Researcher: The binder covers a patch of an Rrf2 family transcriptional regulator from Planctomycetota, where a loop and short strands lie beside two helices.

The target, possibly one domain of the protein, is: MEAKKMKISRSTGYALVAVGYIAQYYKEGAVLASRISKQYNIPLEYLLKILQQLVRANVLRSKRGPRGGFFLARPAENITLLEIIEAVDGPLFSHLQLAEQTNNEPFSLKMEKVCRQATEKVRDIFNAAKLGDTLAD

The starting design, an 84-residue helical minibinder, is: ETAVDKEMKKLVKEYFKEAEKDPSIQEELFDNLMIYRLELSEKEKKQALKWAKKNAKAIKKEAKKRGLNQLGVLFEKFIEFIAQ

The two are predicted to dock like this:
């Protein structure tokens, strides 16, 4: 996995909203992409690409045919926000390579260590956050 | 007849059958065709478009005959959307 991308994008925002909507309405059956698109004013073609990434990541499944659409691949309590974020934006890594720039100067190794620690804490927060915990009581 | 042709035909037939029982299901045709399309390679997407264009008139005519005009409209919308 390439380590140069470390941002939480507009696509991730749309992904979180879409998964939340699907989880909220799963008792009514599979959810149509067009319904999510209308509800949250997300461009449909963009949303379909995001939903496909979520299916590939085993966050969502799709069903064809009458009463088809999208639904959670696993129980909401078993889906993390980290999985959703990484499905769309890729793995969260520190992309700073200060040691490489400085030929391993000690100050750069120490700064890089701090950056990696910060990234790991962010990952821990998102990995502990379950989709099920975000749903209405 | 390709595997894509067979599956597209099957999906459309399922919608005609179900829409006769419950016309509100017609609204789902566009979304369900898009779900199938997401599963296709680029080559298969071209096959799906070719099949859809070839059969659009017949599907629209059959939908009108059955009083299910929304199916015809949504199938045309699908073609317009994917042809871009």
């Amino acid at each position: 996995m390439e380590a140069k991308k470390m941002k939480i994008s507009r696509s991730t925002g749309y992904a979180l909203v879409a998964v939340g909507y699907i989880a909220q309405y799963y008792k009514e059956g599979a959810v149509l992409a067009s319904r999510i698109s209308k509800q949250y004013n997300i461009p449909l073609e963009y949303l379909l690409k995001i939903l496909q990434q979520l299916v590939r990541a085993n966050v969502l499944r799709s069903k064809r045919g009458p009463r088809g659409g999208f639904f959670l691949a696993r129980p909401a309590e078993n889906i993390t926000l980290l999985e959703i974020i990484e499905a769309v934006d890729g793995p969260l890594f520190s992309h700073l390579q200060l040691a490489e720039q400085t030929n391993n100067e000690p100050f750069s190794l120490k700064m890089e260590k701090v950056c990696r620690q910060a990234t790991e804490k962010v990952r821990d927060i998102f990995n502990a956050a379950k989709l099920g915990d975000t749903l209405a009581d | 007849e390709t595997a894509v042709d067979k599956e597209m035909k099957k999906l459309v037939k399922e919608y005609f059958k179900e829409a006769e029982k419950d016309p509100s299901i017609q609204e789902e045709l566009f979304d369900n065709l898009m779900i199938y399309r997401l599963e296709l390679s680029e080559k298969e997407k071209k096959q799906a478009l070719k099949w859809a264009k070839k059969n659009a008139k017949a599907i629209k005519k059959e939908a009108k005959k059955r009083g299910l005009n929304q199916l015809g409209v949504l199938f045309e919308k699908f073609i317009e959307f994917i042809a871009q």

How do they meet?

Modeller: Binder helices 1 and 2 flank the target's R64–G68 loop, and helix 2 also lies against the target's L32–S34, L44, L48, Q52 and F70. Nothing here is measured: the structures are predicted, and each effect is judged by how the computed interface scores.

Researcher: The first step is E18D, in binder helix 1. E18 rests on the target's P66 and forms a salt bridge with R67. What happens?

Modeller: The modelled interface deteriorates. D18 still meets P66, but loses the bridge, and two neighbours lose loop contacts. Aspartate has the same charge, so its shorter reach is the likely problem.

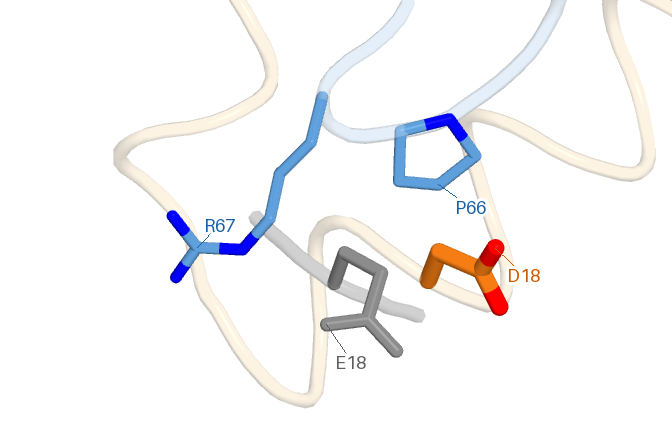
E18D beside the target's P66 and R67, with the old side chain gray, the new one orange and target residues blue. Here and below, any dashes link polar atoms that lie close in one sampled model; only those that persist from model to model count as bonds in the text.

Researcher: What about I25S with I35V, in helix 2? I25 touches the target's P66 and R67, and I35 its G69 and F70.

Modeller: That scores far below the starting design, with no reliable placement of the binder. Both mutations remove nonpolar bulk, which may matter, but their effects can't be separated.

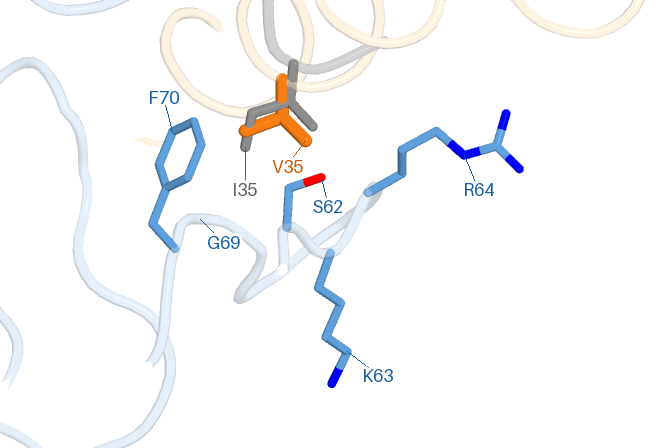
I35V with the target's S62–R64, G69 and F70.

Researcher: Next come E14N and D31E. E14 lies on the target's P66. D31, in helix 2, touches the target's L32 and hydrogen bonds to the backbone of A33 and S34 and to the S34 side chain.

Modeller: The modelled interaction gets much weaker, and the pose is uncertain. An extra methylene could push the carboxylate out of that network, though E14N may contribute.

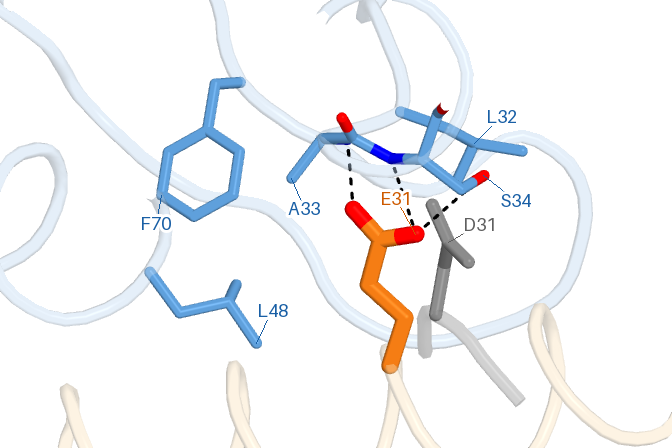
D31E with the target's L32–S34, L48 and F70.

Researcher: And Y15F with L38M? Y15, in helix 1, lies on the target's G65 and P66 and hydrogen bonds to the G65 backbone. L38, in helix 2, touches the target's L48 and Q52, its backbone bonding to Q52.

Modeller: The modelled interface improves, making this the current lead. F15 keeps the packing without the hydrogen bond, and M38 adds the target's F70 to leucine's contacts, while E18 loses its salt bridge. Flexible methionine may fit better, but either mutation could be responsible.

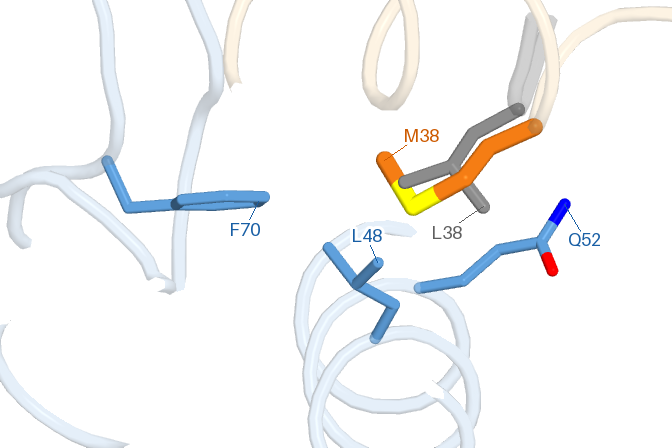
L38M with the target's L48, Q52 and F70.

Researcher: From there, E18G and M38Q? E18 now touches only the target's P66, and M38 its L48, Q52 and F70.

Modeller: This is far inferior by the score. G18 has no lasting contact, and Q38 keeps only Q52. Lost nonpolar packing at either site could explain it, and glycine may also loosen the helix.

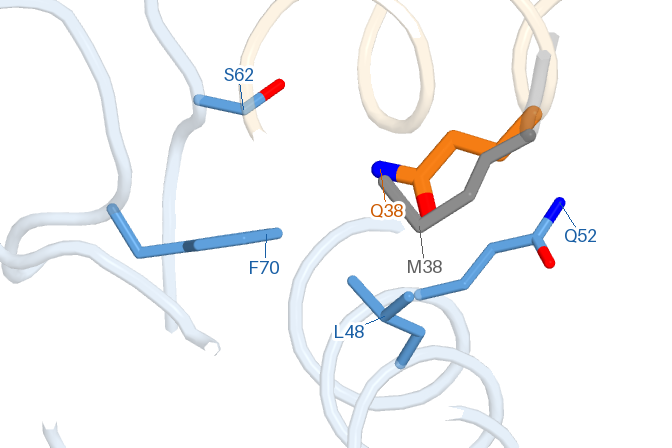
M38Q with the target's L48, Q52, S62 and F70.

Researcher: Now I25E and E28V, both in helix 2. I25 lies on the target's P66 and R67, while E28 touches its L32 and hydrogen bonds to the R67 backbone.

Modeller: The modelled interface deteriorates sharply. E25 keeps only P66 and V28 only L32. The binder's D22 also loses a salt bridge to R67, and D31 a bond to the target's S34 backbone. Together they seem to loosen the hold on the loop.

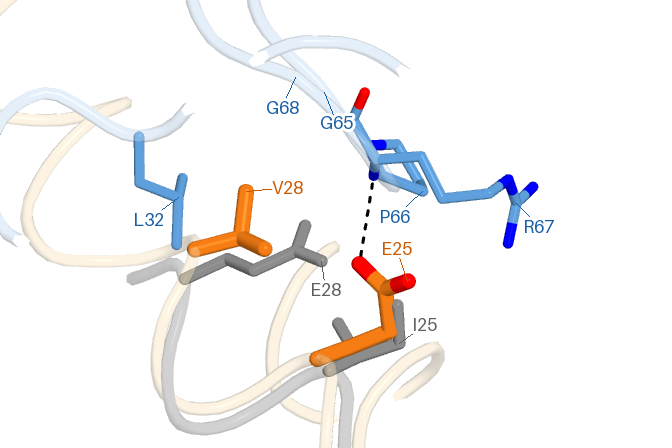
E28V and I25E with the target's L32 and the G65–G68 stretch of its loop.

Researcher: What does D31Y do alone, replacing the aspartate bonded to the target's A33 and S34?

Modeller: It scores far below the current lead. Y31 lies against the target's L44 and L48 instead, and several binder contacts with R67 vanish. Exposed backbone NH groups at the start of a helix suit a small carboxylate, which a bulky ring probably can't replace.

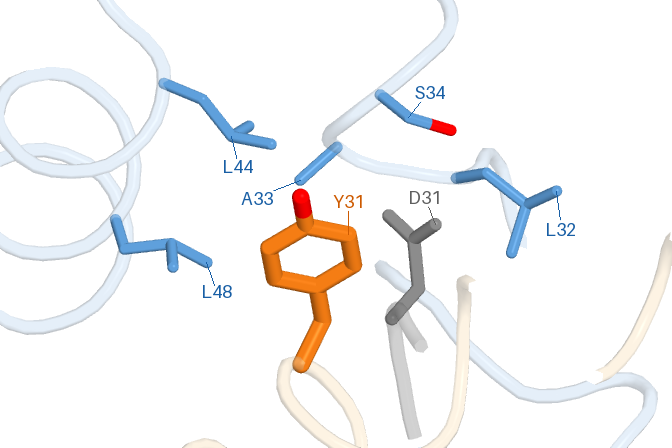
D31Y with the target's L32–S34, L44 and L48.

Researcher: Then K9E in helix 1 and L74E in helix 4, where neither old residue makes steady contact with the target?

Modeller: The modelled interaction gets stronger, and both join the current lead. Neither glutamate makes steady contact either, so contacts don't explain it. Added negative charge might suit this basic target, but that is conjecture.

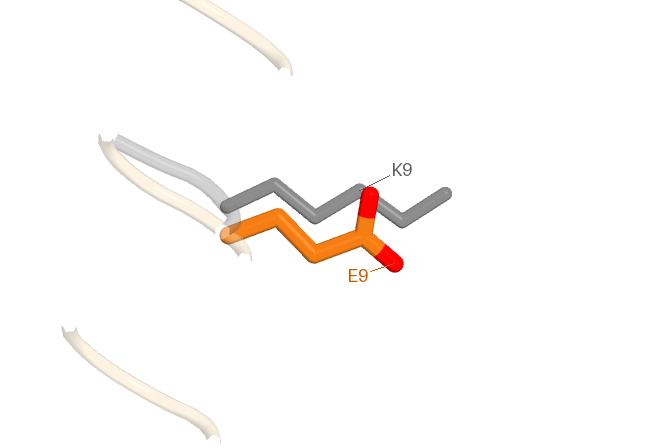
K9E, with no target residue close enough to be drawn.

Researcher: How about L11I with E28P? L11, in helix 1, grazes the target's G65, and E28 meets its L32 and the R67 backbone.

Modeller: The result is inferior by the score. I11 just brushes the target's R64. P28 touches L32 and P66 but cannot make the R67 hydrogen bond, and the binder's D22 and I25 lose R67 too. That echoes the step containing E28V, though neither isolates position 28.

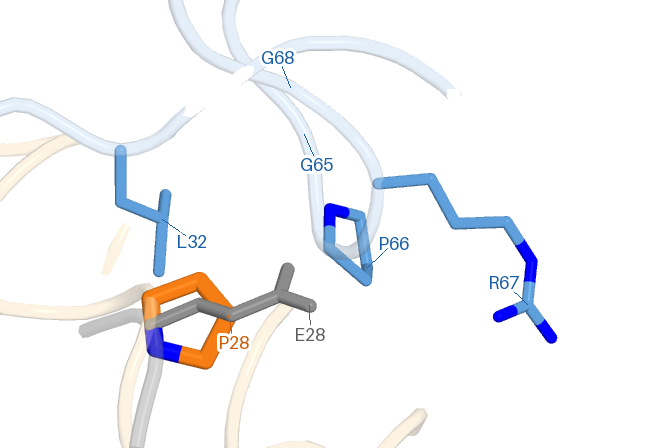
E28P with the target's L32 and loop residues G65 to G68.

Researcher: Next is N32S. The binder's N32, in helix 2, sits against the target's G65 and hydrogen bonds to its backbone.

Modeller: The modelled interface improves, and S32 is carried forward. Serine keeps the bond with less bulk. The binder's I35 gains the target's K63 and R64, and E18 takes over from D22 in bridging to R67. The smaller residue probably lets the loop settle closer.

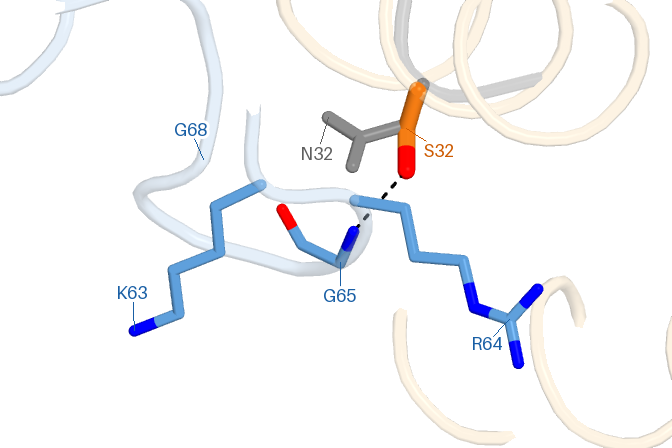
N32S with the target's K63, R64, G65 and G68.

Researcher: And S32L, replacing that serine and its bond to the target's G65?

Modeller: The modelled interaction gets much weaker. L32 of the binder touches the target's G65, P66 and G68 without a hydrogen bond, and the binder's E27 loses a salt bridge to the target's R35. This spot appears to need something small and polar.

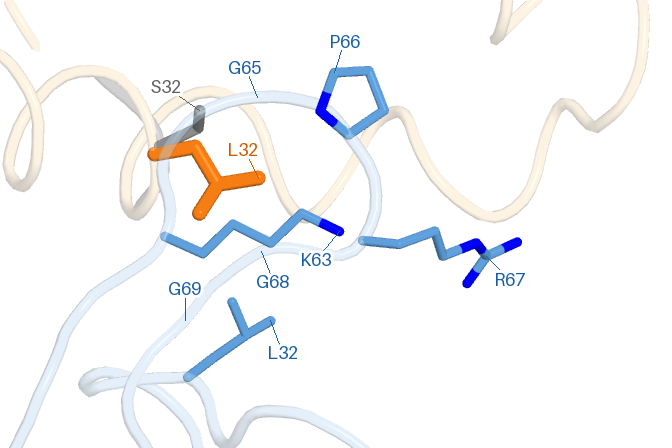
S32L with the target's L32, K63 and G65–G69.

Researcher: What about E7D, in helix 1, where E7 forms a salt bridge with the target's R64?

Modeller: The score is essentially unchanged, so the current lead stays. D7 has no steady contact. The bridge seems dispensable, perhaps because the binder's E39 also pairs with R64.

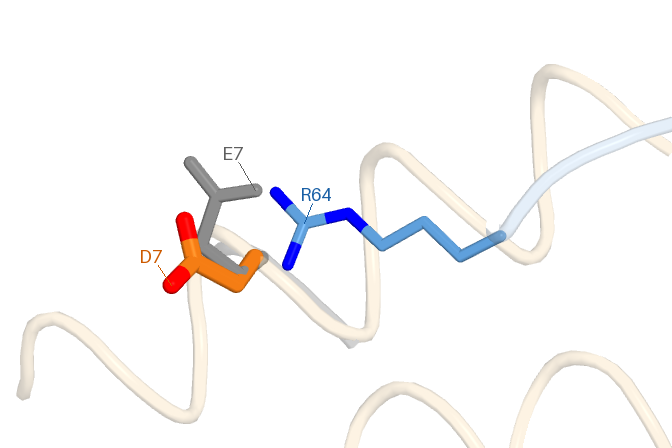
E7D with the target's R64.

Researcher: Back to the binder's D31 and its bonds to the target's A33 and S34. How does D31I fare?

Modeller: It scores below the current lead. I31 touches the target's A33 and L44 but makes none of those bonds, and M38 loses its bond to the target's Q52. Nonpolar contact again seems a poor substitute for the carboxylate.

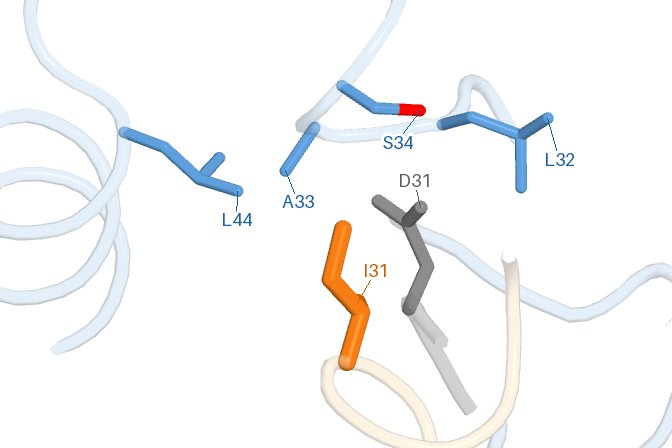
D31I with the target's L32–S34 and L44.

Researcher: F30S, in helix 2, replaces a ring lying on the target's L44. What follows?

Modeller: The modelled interface holds about level, and F30 stays. S30 makes no lasting contact, but the binder's M34 picks up L44, which may compensate.

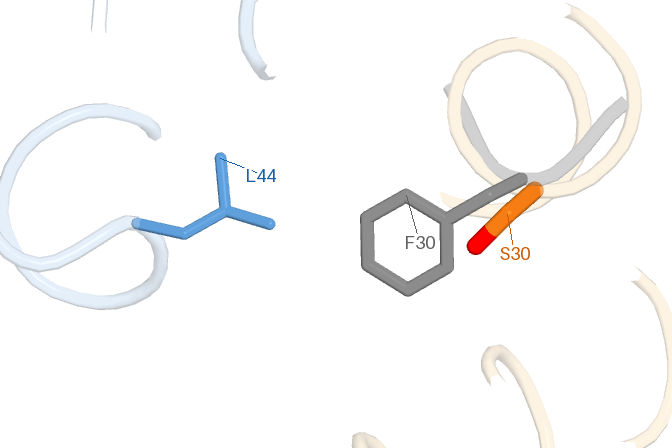
F30S with the target's L44.

Researcher: Now E28M with S32E? E28 bonds to the target's R67 backbone, and S32 to its G65 backbone.

Modeller: This is far inferior by the score, and no dependable pose emerges. Methionine can't make glutamate's bond, and E32 may crowd the loop, but the blame can't be apportioned.

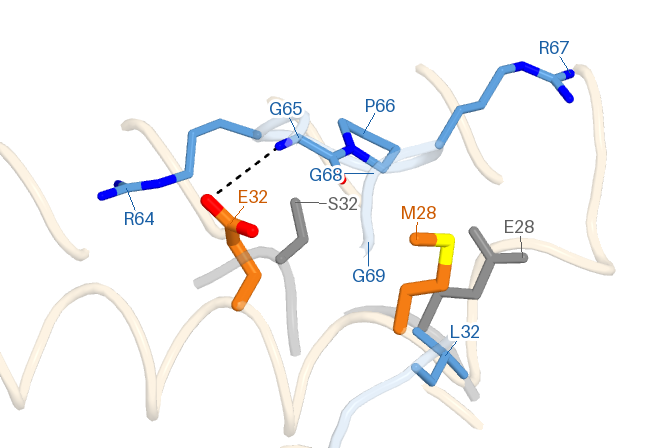
E28M and S32E with the target's L32 and R64–G69.

Researcher: And E27R with E39L, in helix 2? These glutamates form salt bridges with the target's R35 and R64, respectively.

Modeller: The pair scores about the same as the current lead and isn't kept. R27 has no steady contact and L39 only skims R64, while D22 regains the target's R67. Neither lost bridge looks essential, perhaps because water competes for exposed charges.

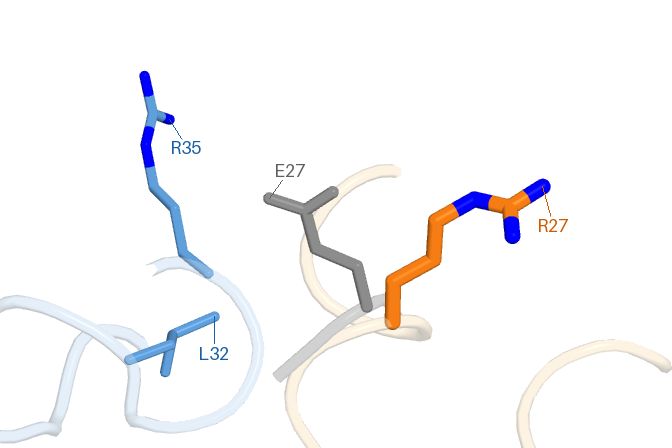
E27R with the target's L32 and R35.

Researcher: What about E27I alone, replacing the same partner of the target's R35?

Modeller: The modelled interface deteriorates greatly, leaving the binder's position uncertain. The lost bridge hardly explains this, since the variant with R27 lacks it too. Branched, nonpolar isoleucine may suit this part of the helix poorly.

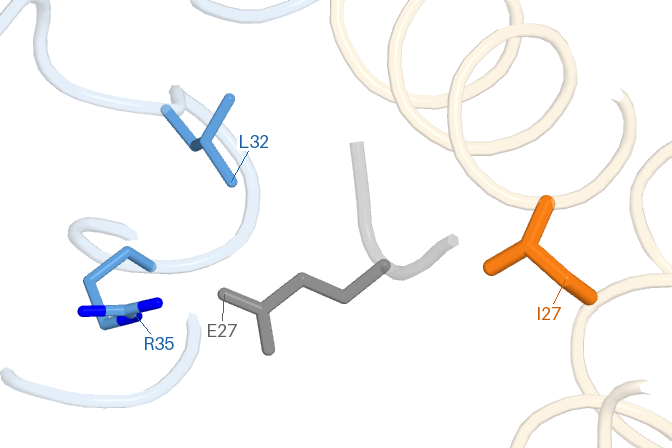
E27I, laid onto the earlier design's pose, with the target's L32 and R35.

Researcher: Then M38Y? M38 touches the target's L48, Q52 and F70, with a backbone bond to Q52.

Modeller: The modelled interaction is about as strong, and M38 stays. Y38 keeps its packing against L48 and Q52, without F70 or the bond. The ring may offer enough nonpolar surface to compensate.

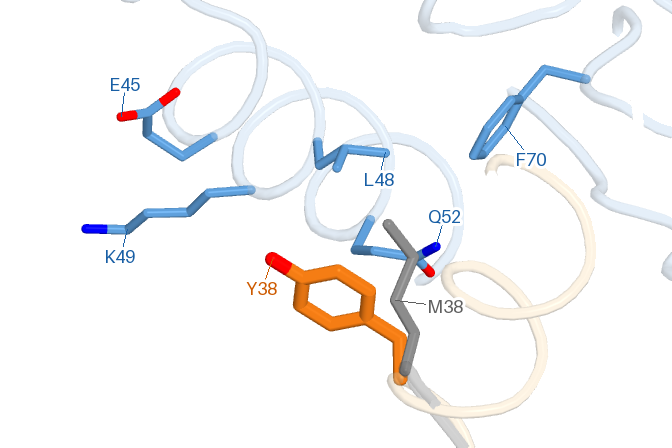
M38Y with the target's E45, L48, K49, Q52 and F70.

Researcher: And E18W, where E18 rests on the target's P66 and bridges to R67?

Modeller: The score barely moves, so E18 remains. W18 lies against both residues, and D22 supplies a bridge to R67. Given the variants with aspartate and glycine, reach may matter more here than charge.

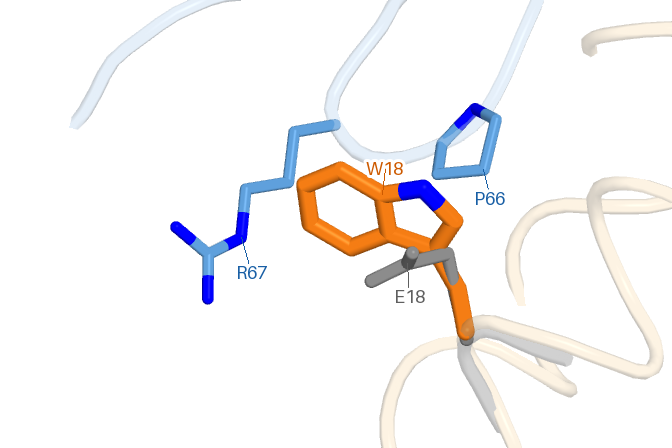
E18W with the target's P66 and R67.

Researcher: Which design comes out best overall?

Modeller: The one carrying K9E, Y15F, N32S, L38M and L74E. It scores far above the start, with a confidently predicted interface.

Its sequence is: ETAVDKEMEKLVKEFFKEAEKDPSIQEELFDSLMIYRMELSEKEKKQALKWAKKNAKAIKKEAKKRGLNQLGVEFEKFIEFIAQ

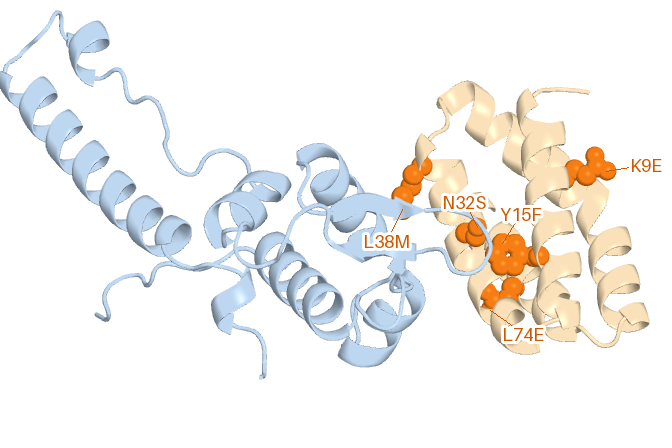
The whole final complex, with the target pale blue, the binder pale orange and side chains that differ from the start as orange spheres.

Researcher: So what does this target want from a binder?

Modeller: The predictions favor two polar anchors on helix 2: aspartate at 31 for the target's A33 and S34, and a small serine at 32 for its G65 backbone. Around the target's loop, they favor a long side chain at 18 and retaining F15, I25, E28 and I35, though those four are only changed in pairs. Position 38 appears to need a sizeable, mostly nonpolar residue against the target's L48 and Q52. Glutamates at 9 and 74 help as a pair, for unclear reasons.

The ring at 30 and the salt bridges from 7, 27 and 39 look replaceable. The predictions argue against replacing D31, adding bulk at 32, shortening 18 or putting isoleucine at 27.